Engineer: How does a nanobody grip a site where oily side chains lie right beside lysines and acids? The target is the ribosome-associated translation inhibitor RaiA from the Parcubacteria group, possibly just one domain of it.

Target sequence: MNINIKATNIELTPQIKDYVNEKISCLDRYFNNIIEARVEIGVDSKHHQKGEIFFCEANIKVPGKILRIRKGAKKLLKAIDKTKDHGKVVLRRHKEKIQGRPSKENQKAEERMEEIENEE

Starting nanobody: QVQLQESGGGLVQAGGSLRLSCAASGSIFFYIQDDWDRQAPGKQRELVATILGNGLTIYADSVKGRFTISRDNAKNTVYLQMNSLKPEDTAVYYCNADFLSRGPKEYDYWGQGTQVTVSS

Here is the predicted structure of the unmutated complex.
Amino acid sequence: MNINIKATNIELTPQIKDYVNEKISCLDRYFNNIIEARVEIGVDSKHHQKGEIFFCEANIKVPGKILRIRKGAKKLLKAIDKTKDHGKVVLRRHKEKIQGRPSKENQKAEERMEEIENEE
Amino acid sequence: QVQLQESGGGLVQAGGSLRLSCAASGSIFFYIQDDWDRQAPGKQRELVATILGNGLTIYADSVKGRFTISRDNAKNTVYLQMNSLKPEDTAVYYCNADFLSRGPKEYDYWGQGTQVTVSS
């Protein structure tokens, strides 16, 4: 997939750019036809008092839809990780929805993905 | 492995100053972010200050104008200059850092903490 990165109120260093590319590219494992991901990272000045200083937002383009994920964290790298981990959940749910899987199986898969996401 | 060592804590009168240091040692790494956190007895750990690799700084409201975070990249050392100290600043101060090492892993490194006590 094509990955486009924008930084807001921070500098996009080569190390941070490589980290975002590495984490977001892993999402190809969970959905076959990701066209592009538009990723924004930065400082969210509204939430620094609540310990969610940094944010990561991914707009993941798939055929016929854009899936939006936004996560905040105390740490920049953590915000990126949380966005990737939730992207797995959202992409799996979307894949199962378009494949018409039975509700019981979808519920089990979602519960497992949510457990993995929360294990941090 | 990377190790963090805080120093510079101690007992000081209200209105006084201290300078905390946090030196990083160990494997080859790329600096991403440093935080100073503090924890007073019976309270939750709170963010005091953060600094990014490009020099962007963020402070808790309770310390703005009194505390300054800085970094010496050549020494892999982050500093917290604490001026106009108040009894409310009494806490254990912790250094927290993210470094990218040679692996793809994110690291959330913590020091052991240094006690700061501000007397009336």
């Amino acid at each position: 997939m094509n990955i486009n990165i924008k930084a807001t109120n921070i500098e996009l260093t080569p190390q941070i750019k490589d980290y975002v590319n590495e984490k977001i590219s892993c999402l190809d494992r969970y959905f076959n036809n990701i066209i592009e991901a538009r990723v924004e990272i930065g400082v969210d000045s509204k939430h620094h008092q609540k310990g969610e200083i940094f944010f990561c937002e991914a707009n993941i383009k798939v055929p016929g839809k854009i899936l939006r994920i936004r996560k905040g964290a105390k740490k920049l790298l953590k915000a990126i990780d949380k966005t990737k981990d939730h992207g797995k959940v959202v992409l799996r749910r979307h894949k199962e929805k378009i494949q018409g899987r039975p509700s019981k199986e979808n519920q089990k898969a979602e519960e497992r993905m949510e457990e993995i996401e929360n294990e941090e | 492995q990377v190790q963090l060592q805080e120093s510079g804590g101690g007992l000081v009168q209200a209105g006084g100053s201290l300078r905390l240091s946090c030196a990083a040692s160990g494997s080859i790494f790329f600096y991403i972010q440093d935080d100073w956190d503090r924890q007073a007895p019976g309270k939750q750990r709170e963010l005091v200050a953060t600094i990014l690799g490009n020099g962007l700084t963020i402070y808790a409201d309770s310390v703005k104008g009194r505390f300054t975070i800085s970094r010496d990249n050549a020494k892999n050392t982050v500093y917290l200059q604490m001026n106009s100290l108040k009894p409310e600043d009494t806490a254990v101060y912790y250094c927290n850092a993210d470094f990218l090492s040679r692996g793809p892993k994110e690291y959330d490194y913590w020091g052991q903490g240094t006690q700061v006590t501000v007397s009336s």

Analyst: It has to cover the nonpolar surface while giving nearby charges suitable partners. Every structure and outcome here is a model's prediction, untested by experiment. Numbering runs sequentially along each chain, with no antibody scheme.

At the start, the binder's D35, D37 and D98 pair with the target's K74 and K75. Binder L52 and I58 cover target I10, V43, I53 and F54, while binder F30, I32 and L100 lie against target Q15, Y19 and L77. Each design is compared with the incumbent, the best one so far.

Engineer: What comes of N to G at position 54, in CDR2?

Analyst: It is predicted to bind far better, and becomes the incumbent. The asparagine rested on target E11, whereas glycine only grazes E11 and T13. Binder I32 takes over from L100 against target Q15. These contacts don't explain so large a gain.

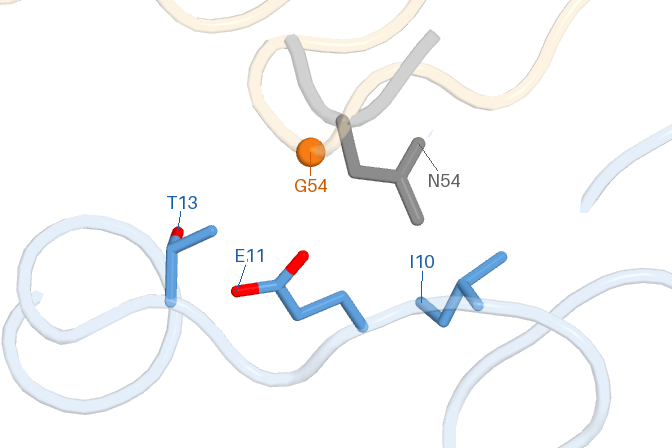
N to G at position 54 near target I10, E11 and T13, with the old side chain gray, the new one orange and target residues blue. Only one of the repeated predictions is pictured each time, with dashes for its possible hydrogen bonds; only those that persist from model to model count as bonds in the text.

Engineer: And N to E at position 96, in CDR3?

Analyst: The calculation strongly disfavors it. A hydrogen bond to target K75 becomes salt bridges to K74 and K75, but binder I58 leaves target V43 and binder E106 loses target K23. Several binder aspartates already serve those two lysines, so another acid may crowd like charges together.

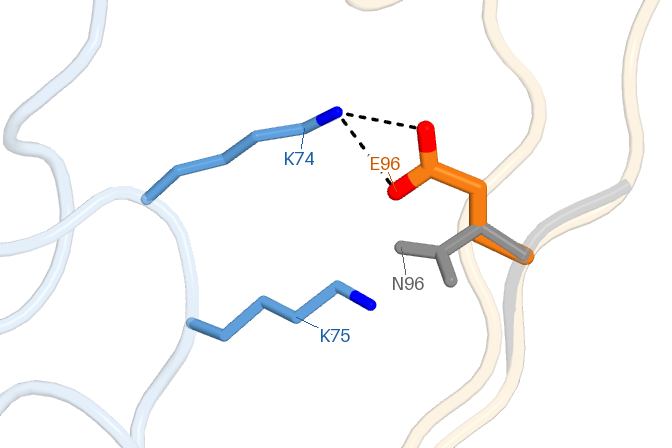
N to E at position 96, with target K74 and K75.

Engineer: What about D to W at position 98 with Y to D at position 107, both in CDR3?

Analyst: That design is far less likely to bind, by the model, which finds no reliable placement for it. In the incumbent, binder D98 pairs with target K75, Y107 hydrogen-bonds to target D81, and both touch target L77. Removing one acid from a lysine and putting another near D81 could each hurt.

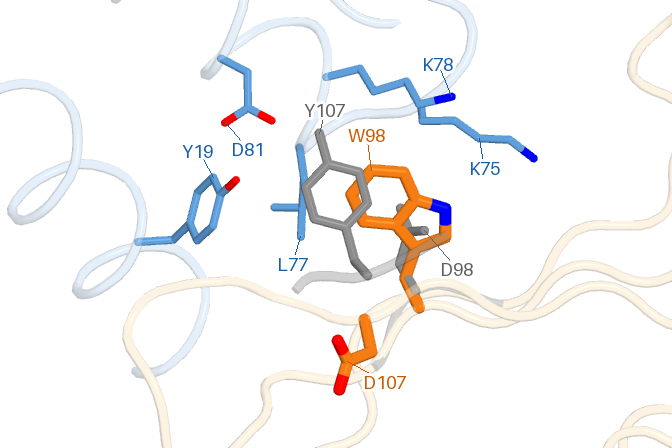
D to W at position 98 and Y to D at position 107, with target K75, L77 and D81.

Engineer: How about D to W at position 35, in CDR1, with E to I at position 106, in CDR3?

Analyst: It is a much poorer predicted binder. Tryptophan lies against target K74 but cannot keep the salt bridge. Isoleucine reaches target Y19 and L77, ending both a repulsion from E22 and a salt bridge with K23. The added nonpolar contact may not repay the lost charge pairs.

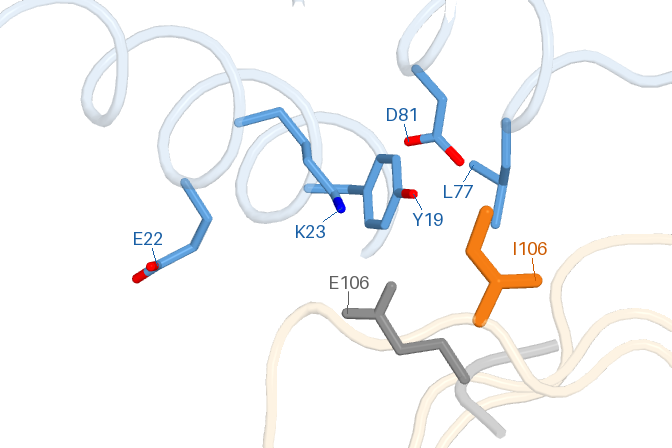
E to I at position 106, with target Y19, E22, K23 and L77.

Engineer: Suppose we take L to F at position 52, in CDR2, and Y to L at position 107?

Analyst: Together they are predicted to diminish binding sharply. Phenylalanine keeps target I10 and F54 and adds I16 and L76. Leucine holds target L77 but has no hydroxyl for D81, and binder I32 comes off target Q15 and I16. Either mutation could be responsible.

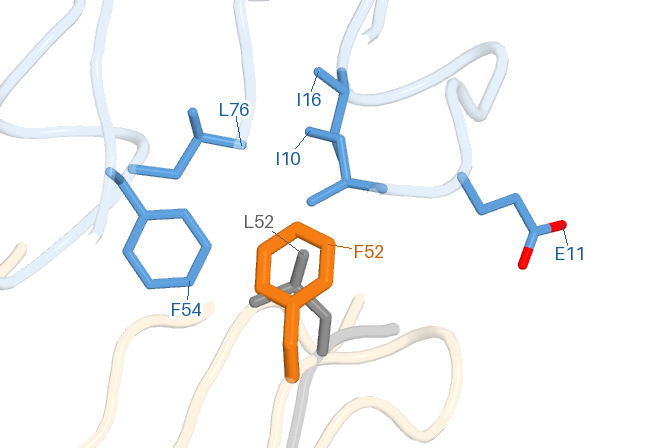
L to F at position 52, with target I10, I16, F54 and L76.

Engineer: What happens with D to Y at both positions 35 and 98?

Analyst: The design is predicted to bind far worse. Both salt bridges go and the nanobody shifts. Binder Y35 hydrogen-bonds to target K75, and Y98 meets target F54, K75 and the L76 backbone, but binder I32 loses its hold. Neutral rings seem poor substitutes for acids beside these lysines.

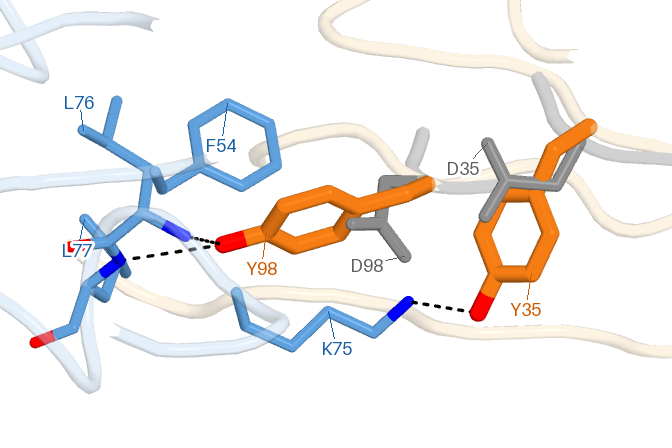
D to Y at positions 35 and 98, with target F54, K75, L76 and L77 and the old binder laid onto the new pose.

Engineer: And L to Y at position 56, in CDR2, with D to T at position 98?

Analyst: This pair is heavily disfavored by the calculation. Tyrosine settles against target N9, I10 and V43, which leucine only brushed. Threonine offers target K75 a hydrogen bond in place of a salt bridge and leaves L77. Losing the acid may be the cost, though the tyrosine could contribute.

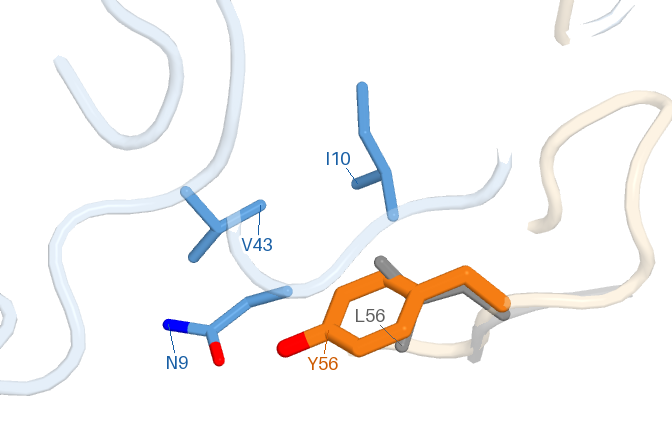
L to Y at position 56, with target N9, I10 and V43.

Engineer: What does L to M at position 100, in CDR3, do?

Analyst: It makes a poorer predicted binder. Both side chains touch target Y19, but salt bridges vanish between binder E106 and target K23, and binder D108 and target K75. Perhaps branched leucine steadies the loop better than flexible methionine.

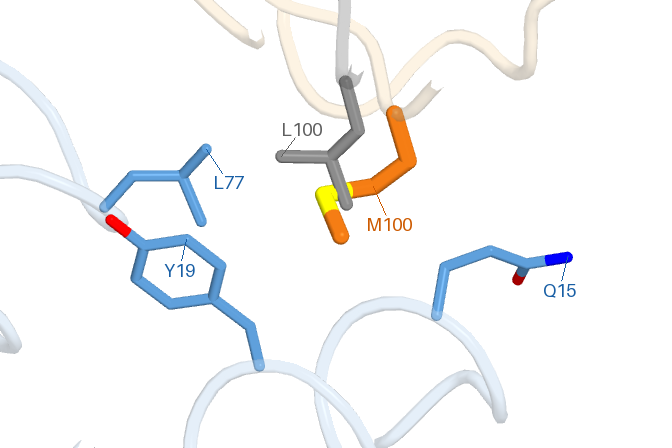
L to M at position 100, with target Q15, Y19 and L77.

Engineer: How do L to F at position 100 and Y to W at position 107 fare?

Analyst: By the model, the result is less likely to bind. Phenylalanine spreads from target Y19 onto Q15 and L77. Tryptophan hydrogen-bonds to target Y19 and touches L77 and K78, but gives up D81. The larger rings reach more surface, perhaps at the expense of polar pairings.

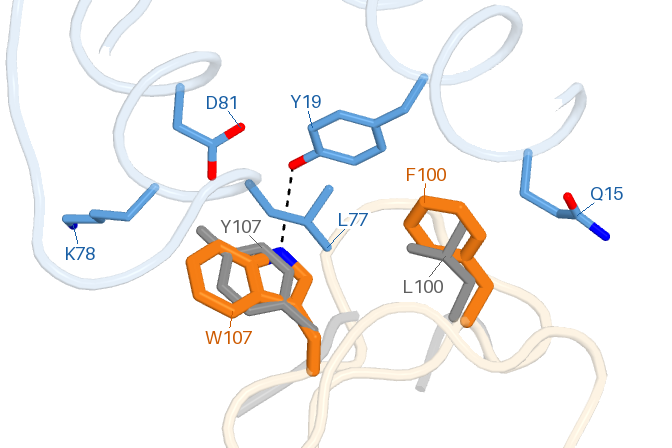
L to F at position 100 and Y to W at position 107, with target Q15, Y19, L77, K78 and D81.

Engineer: What of I to M at position 32, in CDR1, with Y to F at position 107?

Analyst: That is predicted to bind much worse. Methionine touches the same target residues as isoleucine: Q15, I16 and L77. Phenylalanine lies on target Y19 and L77 without the hydrogen bond to D81, and binder E106 and D108 lose their salt bridges. The missing hydroxyl is plausible as a cause, but isn't isolated.

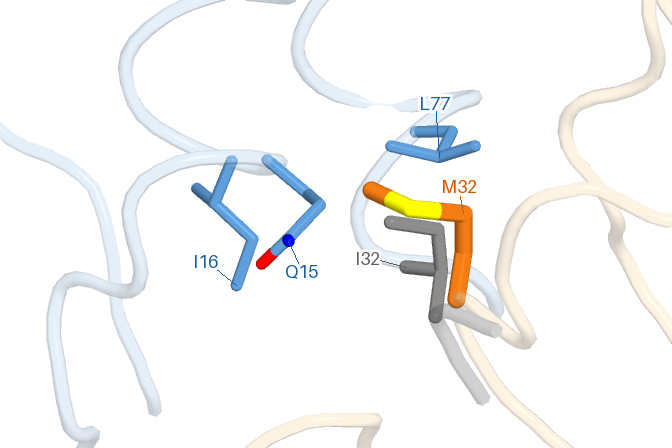
I to M at position 32, with target Q15, I16 and L77.

Engineer: And G to K at position 54 with Y to K at position 107?

Analyst: Predicted binding is about unchanged, and the incumbent stays. Binder K54 finds no lasting partner. Binder K107 lays its carbon chain along target Y19 and L77 and forms a salt bridge with D81, so it may do both of tyrosine's jobs.

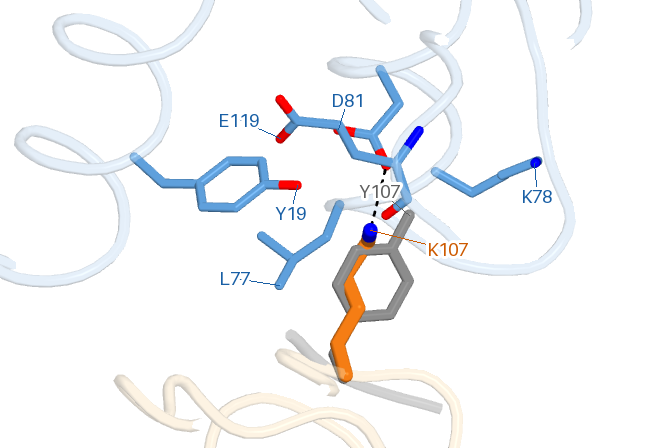
Y to K at position 107, with target Y19, L77, K78 and D81.

Engineer: How does L to Q at position 100 turn out?

Analyst: The calculation disfavors it by a wide margin. Glutamine lets go of target Y19 and finds nothing steady, while binder I32 slips off target Q15 and I16. Since methionine keeps Y19 and costs less, this position appears to need a nonpolar side chain.

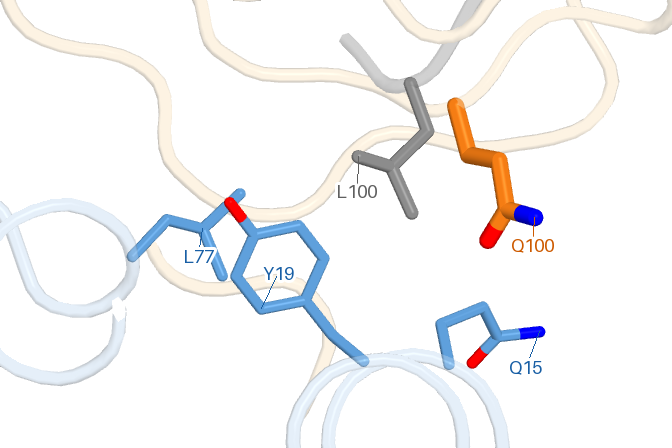
L to Q at position 100, with target Q15, Y19 and L77.

Engineer: What about G to R at position 54 with Y to I at position 107?

Analyst: They are predicted to diminish binding. Neither new side chain stays in touch with the target, so tyrosine's contacts with target L77 and D81 go unreplaced. The contrast with the lysine pair suggests that reaching D81 helps, though position 54 also differs.

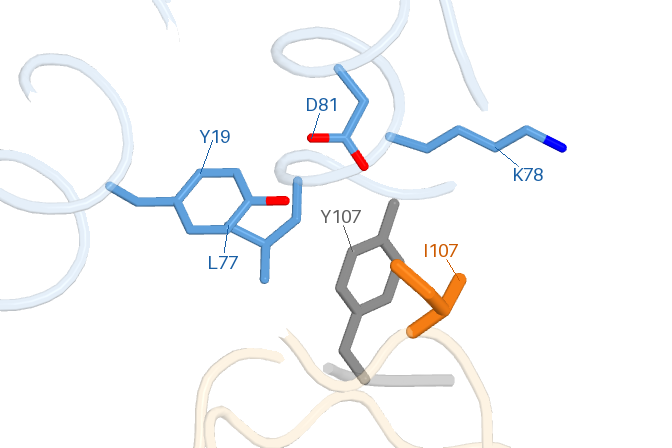
Y to I at position 107, with target Y19, L77 and D81.

Engineer: And F to L at position 30, in CDR1, with D to F at position 108, in CDR3?

Analyst: The design is far less likely to bind, by the model. Leucine still meets target Q15. Phenylalanine touches target K75 without the aspartate's salt bridge, and binder D37 loses target K74. Weaker charge pairing may matter, as may the smaller side chain at 30.

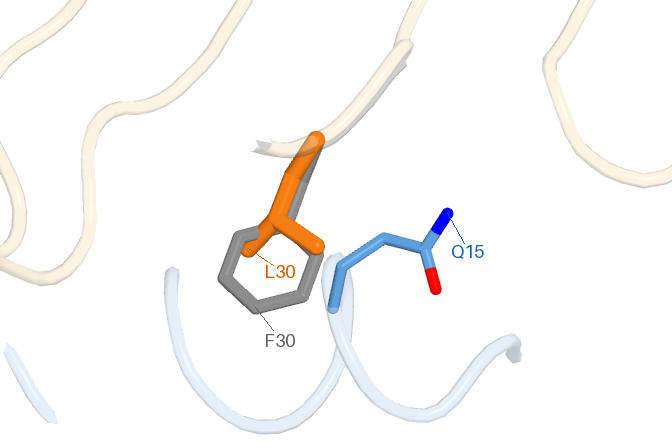
F to L at position 30, with target Q15.

Engineer: What follows from N to H at position 96 with E to R at position 106?

Analyst: This is a better predicted binder, and both mutations enter the incumbent. Histidine hydrogen-bonds to target K74 and makes a backbone hydrogen bond with K75, probably without adding negative charge. Glutamate paired with target K23 but sat near E22. Arginine instead lies across target Y19, L77 and K78 and pairs with D81, despite K78's like charge. Binder D35 gains a salt bridge to target K75 as D98 loses its own. The credit can't be divided between the mutations.

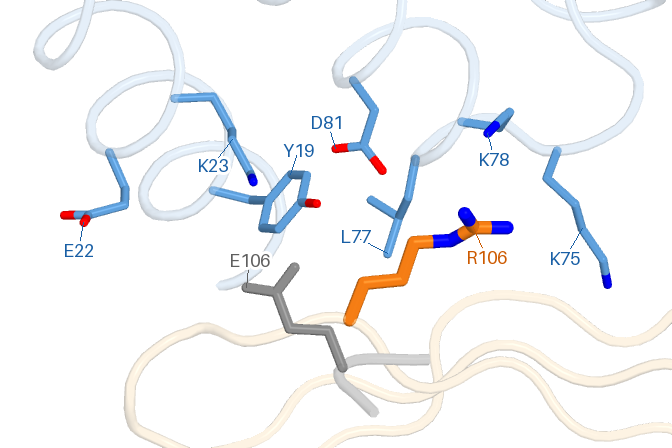
E to R at position 106, with target Y19, E22, K23, L77, K78 and D81.

Engineer: How about F to L at position 30 with I to P at position 58, in CDR2?

Analyst: The pair is predicted to bind far worse. Leucine again keeps target Q15, while proline holds target I53 but loses V43. Binder D35 and D37 both part from target K74. Proline may distort the backbone, although the shared leucine mutation could also be at fault.

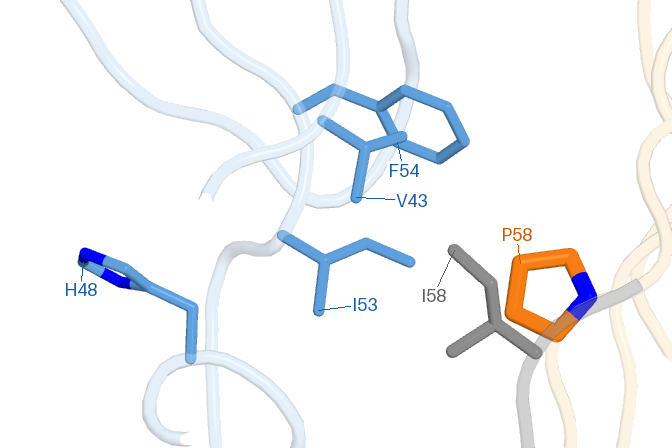
I to P at position 58, with target V43, I53 and F54.

Engineer: What does F to Y at position 99, in CDR3, do?

Analyst: The calculation has no real preference, so phenylalanine stays. Neither ring has a steady target contact, which presumably leaves the hydroxyl little to affect.

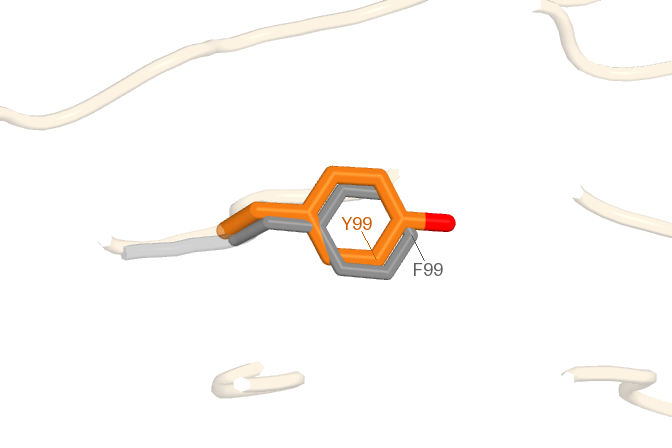
F to Y at position 99, with no target residue close enough to draw.

Engineer: And G to V at position 53, in CDR2, with D to E at position 108?

Analyst: These are predicted to boost binding, and both are kept. Valine reaches target T13, where glycine had no contact, and neither acid at 108 holds the target. Binder L47, D98 and P104 gain contact with target K74, L77 and D18, respectively. Valine may fill a small gap, but its effect isn't isolated.

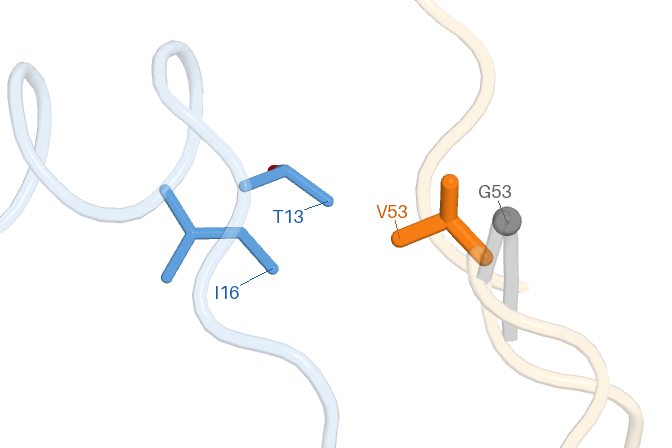
G to V at position 53, with target T13 and I16.

Engineer: Which design comes out best overall?

Analyst: That one, with a confidently modelled interface and far better predicted binding than the start. It carries V53, G54, H96, R106 and E108.

Final nanobody: QVQLQESGGGLVQAGGSLRLSCAASGSIFFYIQDDWDRQAPGKQRELVATILVGGLTIYADSVKGRFTISRDNAKNTVYLQMNSLKPEDTAVYYCHADFLSRGPKRYEYWGQGTQVTVSS

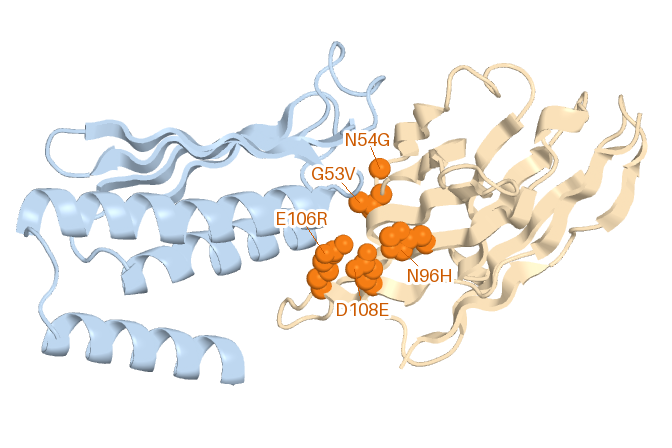
The final complex, with the target pale blue, the binder pale orange and side chains that differ from the start as orange spheres.

Engineer: So what does this target want from a binder?

Analyst: Around the target's K74 and K75, the predictions favor binder acids at 35 and 37, aspartate retained at 98, and polar Q33 and H96 for hydrogen bonds. On the target's I10, V43, I53, F54 and L76 patch, they favor aliphatic side chains at binder 47, 52 and 58, with valine at 53 and glycine at 54 nearby. Along target Q15, Y19 and L77, they favor binder F30, I32 and L100. Target D81 appears to suit a long basic or hydrogen-bonding partner that also covers L77, such as binder R106.

The predictions disfavor another acid at 96, and glutamine or methionine at 100. With less certainty, because those mutations come in pairs, they disfavor aromatics replacing the acids at 35 and 98, proline at 58, and side chains at 107 that abandon target D81. Extra contact alone often fails to improve predicted binding here.